# Designing a minibinder against a YhaV family toxin

An arginine on one of the target's helices offers a binder both a charged tip for hydrogen bonds and a long stem to lie against. The target is a YhaV family toxin from a type II toxin-antitoxin system of a Gemmatimonadota bacterium, and the binder has 63 residues. All structures and binding effects here are computed, and none is measured.

Target sequence: MPRSRKPPPAPERNGWRLYAWTEFARQLAALRSEVEELRRRDPSTYERHPKTKLLAAVRRLILEVIPRDPGAEEFRQGSTLGPAHRHWFRAKFSQRFRLFYRFHSARKIIIYTWMNDESTLRKHGSKRDPYSLFRTMIERGTPPSDFDDLLRQSGSLNLPD

Starting binder: MDYTKAMKFVLANIDFVDNKDFKEFLKLYHEAYQSGDPKLIKKFEKFYKRLKKKAEKAKKAAQ

This is the structural model for those sequences.
């Protein structure tokens, strides 16, 4: 841990502690920085920008919608990532976006891992499809499939206002 | 260093990046990003430059 700083505790929503795998944390920080730049340049119009709307959708999803019931039927991808990967869940948002995550019911932990962007929108049959890309990542061991290994590569979800 | 651009390139060309290189990319990428250490950033940039050329060559060979 950093010598002068303790990591903040994971935020809790509906009894679930919320974590971000290193890549999701980076994606979220990048999106937040992009929106902050838009707000700084044009505070009167930035709220209408697609990136601002995307951040708002992601924020609502990870802080409110998923923690309501992370195991809900609507988040089950079945065998879309392949038969060995049914323990991965995903939430759909903004038509063609997917956010992938895992959770552990006994420990009340949710770990958000990866989401696609505008260059990798949902398109059936495309190798750039988010399911195809995420399947390739997990089959290559990153993010790891073991829950404790994944948690060790994750930090508390950080989403300041 | 544009980490988002680097990740986008690797994912767009994932079929031309072998497993060993993909794992090393992610390791160096996250170490550089999380630390901000100039030594680690230079190490990542050197690796990424080689990875990018290797992937582009493999893609042309498959065309």
């Amino acid at each position: 841990m950093p010598r002068s700083r303790k990591p903040p505790p994971a935020p809790e929503r509906n009894g679930w502690r919320l974590y971000a795998w290193t890549e999701f944390a980076r994606q979220l920080a990048a999106l937040r920085s992009e929106v902050e730049e838009l707000r700084r340049r044009d505070p009167s119009t930035y709220e209408r920008h697609p990136k601002t709307k995307l951040l708002a959708a992601v924020r609502r999803l990870i802080l409110e919608v998923i923690p309501r019931d992370p195991g809900a039927e609507e988040f089950r991808q079945g065998s879309t990532l392949g038969p060995a990967h049914r323990h991965w869940f995903r939430a759909k948002f903004s038509q063609r976006f997917r956010l992938f995550y895992r959770f552990h019911s006994a420990r009340k932990i949710i770990i958000y891992t990866w989401m696609n962007d505008e260059s990798t929108l949902r398109k059936h049959g495309s190798k750039r499809d988010p399911y195809s890309l995420f399947r390739t990542m997990i089959e290559r061991g990153t993010p790891p499939s073991d829950f404790d290994d994944l948690l060790r590569q994750s930090g508390s979800l950080n989403l300041p206002d | 260093m544009d980490y988002t651009k680097a990740m986008k390139f690797v994912l767009a060309n994932i079929d031309f990046v072998d497993n060993k290189d993909f794992k090393e990319f992610l390791k160096l990428y996250h170490e550089a990003y999380q630390s901000g250490d100039p030594k680690l950033i230079k190490k990542f940039e050197k690796f990424y430059k080689r990875l990018k050329k290797k992937a582009e060559k493999a893609k042309k060979a498959a065309q």

At the start, the binder's first helix meets target Arg26, Trp114, Asp117 and Met137. The following loop hydrogen-bonds through its backbone to target Arg140, and the second helix runs from there to target Thr22, Glu23 and Arg26. Each step changes the running best, initially this design, and is compared with it.

## Step 1: Ala12→Asp

Problem: Binder Ala12, in the first helix, only grazes target Arg128. What does aspartate do here?

Solution: The variant is predicted to bind far more weakly and is dropped. It has no reliable pose, so contacts cannot explain the loss.

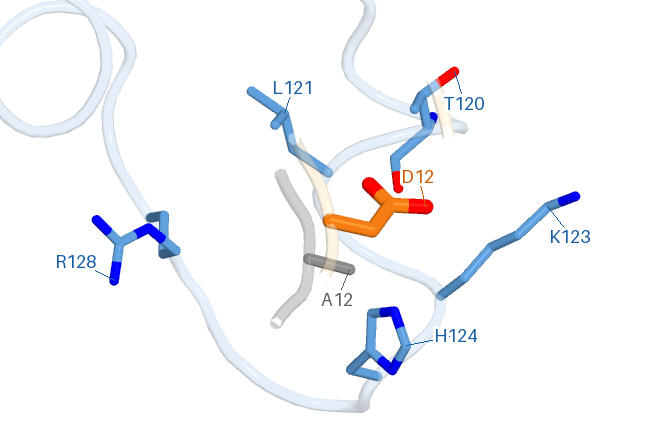
Ala12→Asp near target His124 and Arg128, with the old side chain gray, the new one orange and target residues blue. These views use one predicted model apiece and draw its polar contacts as dashes; the text counts only contacts that most of the models share.

## Step 2: Ile14→Phe

Problem: The binder's loop residue Ile14 rests on target Thr136 and Arg140, and its backbone hydrogen-bonds to Arg140. How does phenylalanine fare?

Solution: Predicted binding is much weaker, and isoleucine stays. No dependable pose emerges; the rigid ring may be too bulky here.

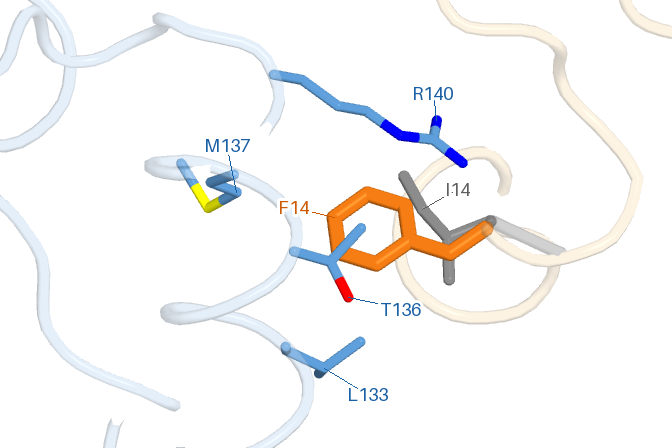
Ile14→Phe, overlaid on the earlier pose, with target Thr136 and Arg140.

## Step 3: Met7→Tyr and Gln34→Leu

Problem: Binder Met7, in the first helix, brushes target Glu23, while Gln34, in the second, lies against target Thr22. What follows when both change?

Solution: The pair is predicted to bind far more weakly and is discarded. The pose is uncertain, and neither change can be blamed individually.

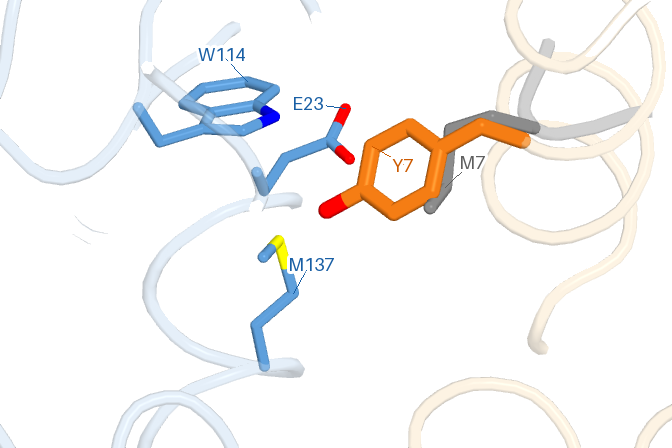
Met7→Tyr with target Glu23, Trp114 and Met137.

## Step 4: Tyr33→Ala

Problem: Binder Tyr33, in the second helix, leans on target Arg26. What happens with alanine?

Solution: Modelled binding is much weaker, so tyrosine remains. No convincing pose is found, perhaps because a methyl group covers too little of the arginine.

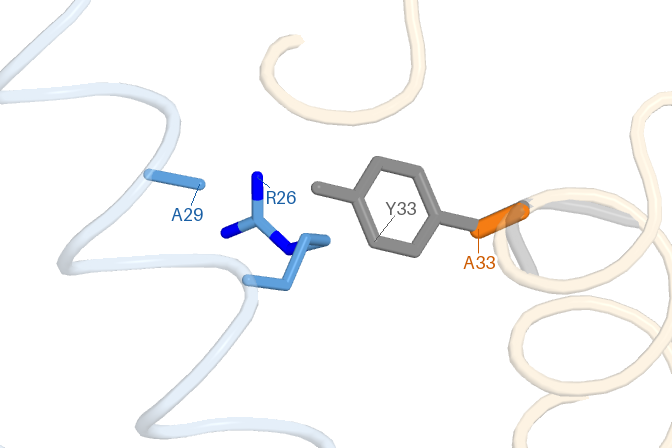
Tyr33→Ala, overlaid on the earlier pose, with target Arg26 and Ala29.

## Step 5: Tyr33→His

Problem: Can histidine replace binder Tyr33 against target Arg26?

Solution: This variant is also predicted to bind far more weakly and is dropped. Its placement is unreliable, and the smaller, more polar ring may offer too little nonpolar surface.

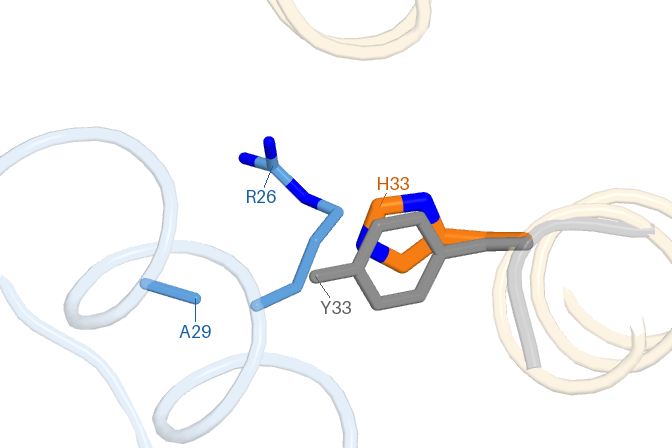
Tyr33→His, overlaid on the earlier pose, with target Arg26 and Ala29.

## Step 6: Lys8→His and Leu26→Phe

Problem: Binder Lys8, in the first helix, forms a salt bridge with target Asp117. Binder Leu26, in the second, touches target Thr142. What do two rings do?

Solution: The design is predicted to bind far more tightly and becomes the running best. His8 gives up the salt bridge and meets target Thr120, while Phe26 reaches target Trp21 as well as Thr142. Binder Leu11 and Ile14 both gain target Leu133. Broader nonpolar packing may explain the gain, but neither change is tested alone.

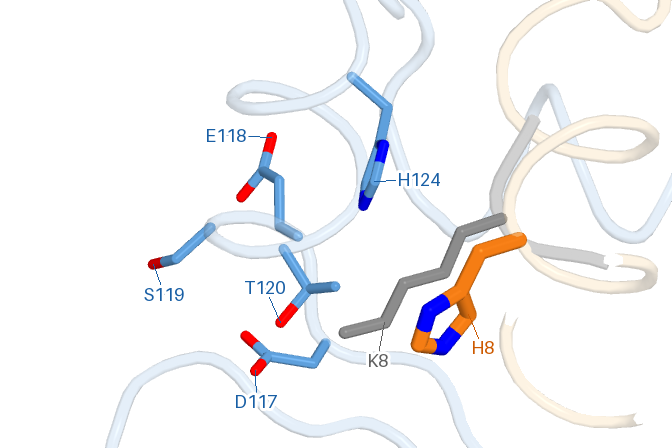
Lys8→His with target Asp117, Ser119 and Thr120.

## Step 7: Leu11→Val

Problem: Binder Leu11, in the first helix, nestles against target Trp114, Leu133 and Met137. How does valine compare?

Solution: Binding is predicted to be much weaker, and leucine stays. Val11 keeps only Leu133, probably because it is too short to span this hydrophobic patch.

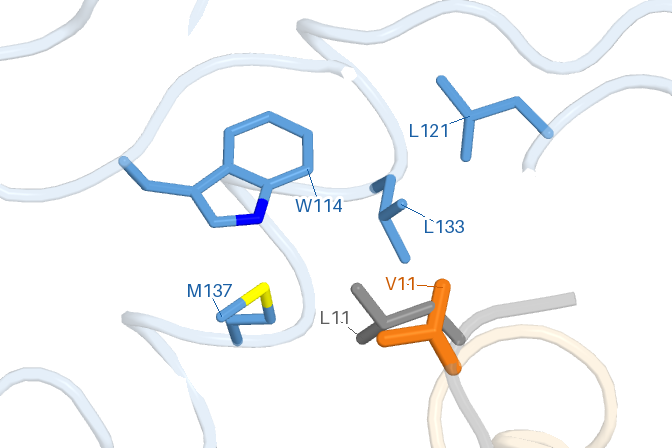
Leu11→Val with target Trp114, Leu133 and Met137.

## Step 8: His8→Phe and Phe26→Leu

Problem: Binder His8 touches target Thr120, and binder Phe26 touches target Trp21 and Thr142. What do phenylalanine and leucine do in their places?

Solution: The pair is predicted to bind far more weakly and is set aside. No trustworthy pose results. Leucine may fall short of Trp21, or position 8 may need polarity; this step cannot separate the two.

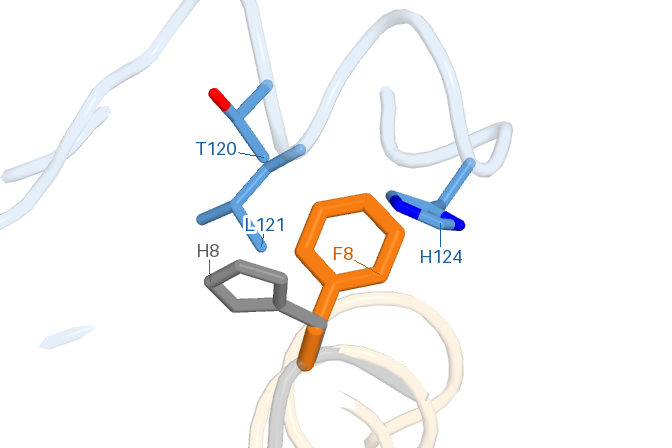
His8→Phe, overlaid on the earlier pose, with target Thr120, Leu121 and His124.

## Step 9: Tyr33→Leu

Problem: Binder Tyr33 still lies on target Arg26. What does a branched aliphatic side chain do there?

Solution: The variant is predicted to bind about as tightly, and the running best stands. Leu33 keeps the Arg26 contact, suggesting that nonpolar bulk can serve without a ring. Alanine and histidine, however, were tried before the step 6 changes.

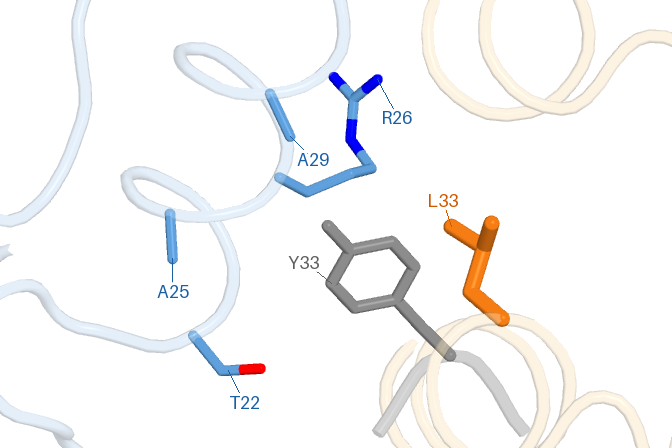
Tyr33→Leu with target Thr22, Ala25, Arg26 and Ala29.

## Step 10: Gln34→Glu

Problem: Binder Gln34 now both touches and hydrogen-bonds to target Thr22. Does a negative charge matter?

Solution: Predicted binding hardly moves, and glutamine stays. Glu34 loses the packing but keeps the hydrogen bond, which a carboxylate can readily accept.

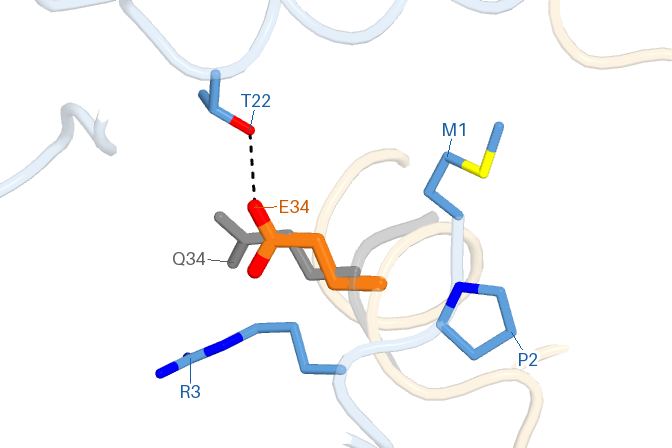
Gln34→Glu with target Arg3 and Thr22.

## Step 11: Phe26→Met

Problem: Binder Phe26 sits against target Trp21 and Thr142. How does flexible methionine fare?

Solution: It is expected to bind about equally well and is not adopted. Met26 keeps both contacts, so reach may matter more than aromaticity.

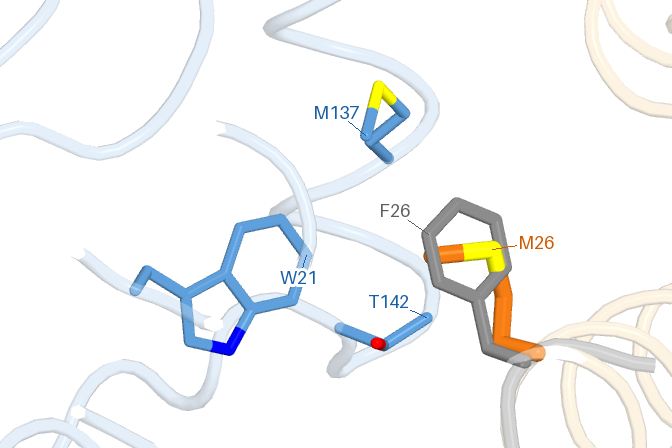
Phe26→Met with target Trp21, Met137 and Thr142.

## Step 12: Tyr33→Trp

Problem: Binder Tyr33 rests on target Arg26 alone. What happens with a larger ring system?

Solution: The variant is predicted to bind more tightly and is carried forward. Trp33 covers target Thr22 and Ala25 as well as Arg26, and binder His30 regains a hydrogen bond to target Glu23. Wider nonpolar coverage is the likely reason, consistent with the other changes at position 33.

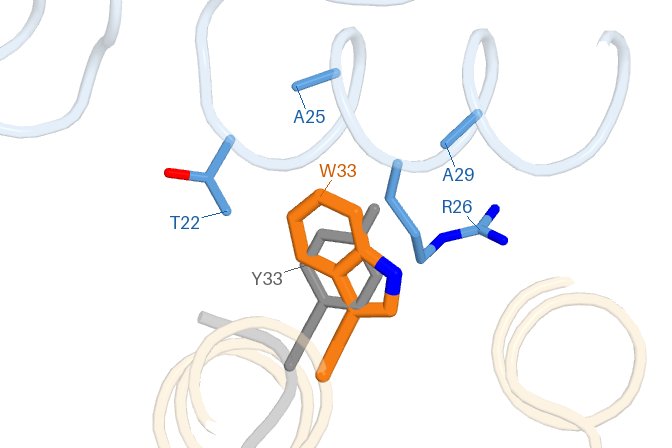
Tyr33→Trp with target Thr22, Ala25, Arg26 and Ala29.

## Step 13: Tyr29→Met

Problem: Binder Tyr29, in the second helix, touches and hydrogen-bonds to target Glu23 and Arg26. What does methionine do?

Solution: Tighter binding is predicted, making this the running best. Met29 keeps only the packing on Arg26, but binder Tyr3 now reaches that arginine and binder Phe26 reaches Glu23. The slimmer side chain may let its neighbors settle closer.

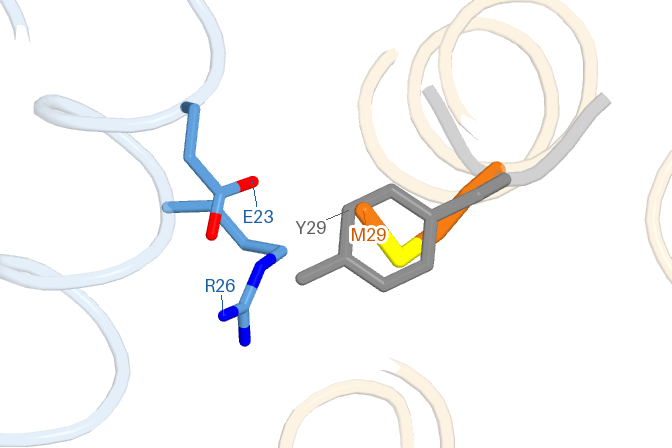
Tyr29→Met with target Glu23 and Arg26.

## Step 14: Gln34→Glu

Problem: Binder Gln34 lies against target Thr22, now without a hydrogen bond. How does glutamate fare alongside Trp33 and Met29?

Solution: This time the variant is predicted to bind more weakly, so glutamine stays. Glu34 hydrogen-bonds to Thr22, but binder His8 loses target Asp117 and binder His30 loses target Trp21, contacts the running best has acquired. A small repositioning may cost more than the new bond provides.

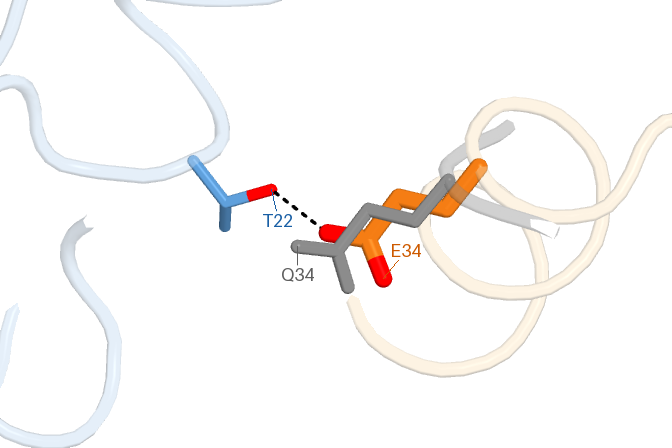
Gln34→Glu with target Thr22.

## Step 15: Leu11→Ile and Trp33→Tyr

Problem: Binder Leu11 touches target Trp114 and Leu133, while binder Trp33 covers target Thr22, Ala25 and Arg26. What follows when both change?

Solution: The pair is predicted to bind far more weakly and is dropped. The binder moves, placing Ile11 against target Ala57, Arg60, Leu61 and Phe93, and Tyr33 against target Arg68. Both original contacts may help fix the pose, though their shares are unknown.

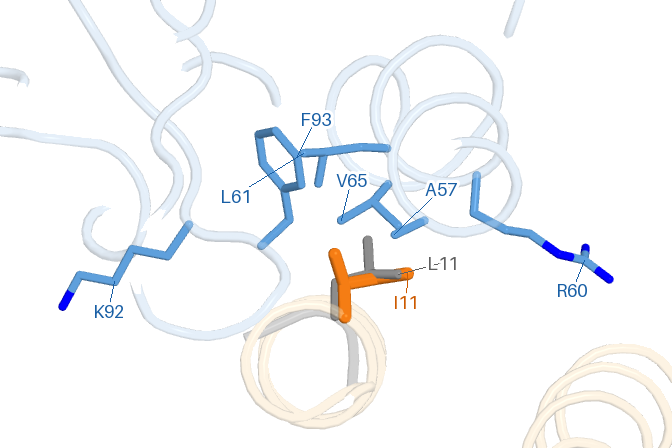
Leu11→Ile, with the old binder overlaid on the new pose, near target Ala57, Arg60, Leu61 and Phe93.

## Step 16: Ala12→Asp

Problem: Binder Ala12 now has no lasting target contact. What does aspartate do in this setting?

Solution: Predicted binding is essentially unchanged, and alanine stays. Asp12 makes no lasting contact either. The contacts do not explain the contrast with step 1, though the improved interface may be more tolerant.

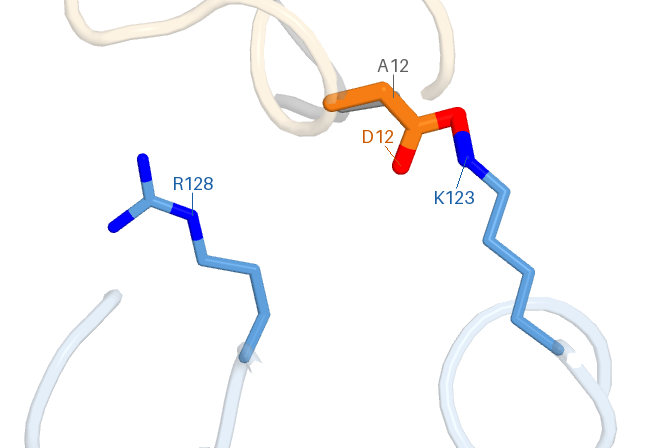
Ala12→Asp with target Lys123 and Arg128.

## The final design

The overall best comes from step 13 and carries Lys8→His, Leu26→Phe, Tyr29→Met and Tyr33→Trp. It is predicted to bind far more tightly than the start, with a confidently modelled interface.

Final binder: MDYTKAMHFVLANIDFVDNKDFKEFFKLMHEAWQSGDPKLIKKFEKFYKRLKKKAEKAKKAAQ

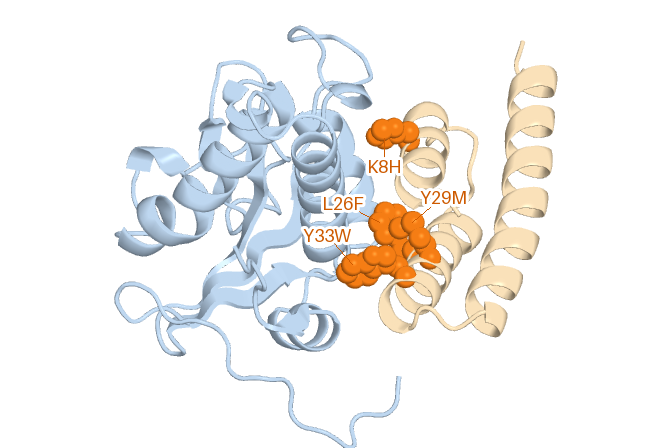
The final complex, with the target pale blue, the binder pale orange and the changed side chains as orange spheres.

## What this target wants from a binder

The predictions favor nonpolar coverage around target Arg26, with tryptophan at binder position 33 and methionine at 29. Binder position 26 suits a side chain that reaches target Trp21, such as phenylalanine or methionine. Leucine at 11 fits against target Trp114 and Leu133, and isoleucine at 14 against Leu133 and Thr136.

Polar contacts complete the modelled interface. Binder His8 hydrogen-bonds to target Asp117 and Ser119, Thr4 to target Arg26, His30 to target Glu23, and the loop backbone to target Arg140.

The predictions disfavor valine at binder position 11, phenylalanine at 14, and alanine or histidine at 33. Acidic side chains at 12 and 34 are neutral at best, and their effect depends on the rest of the design.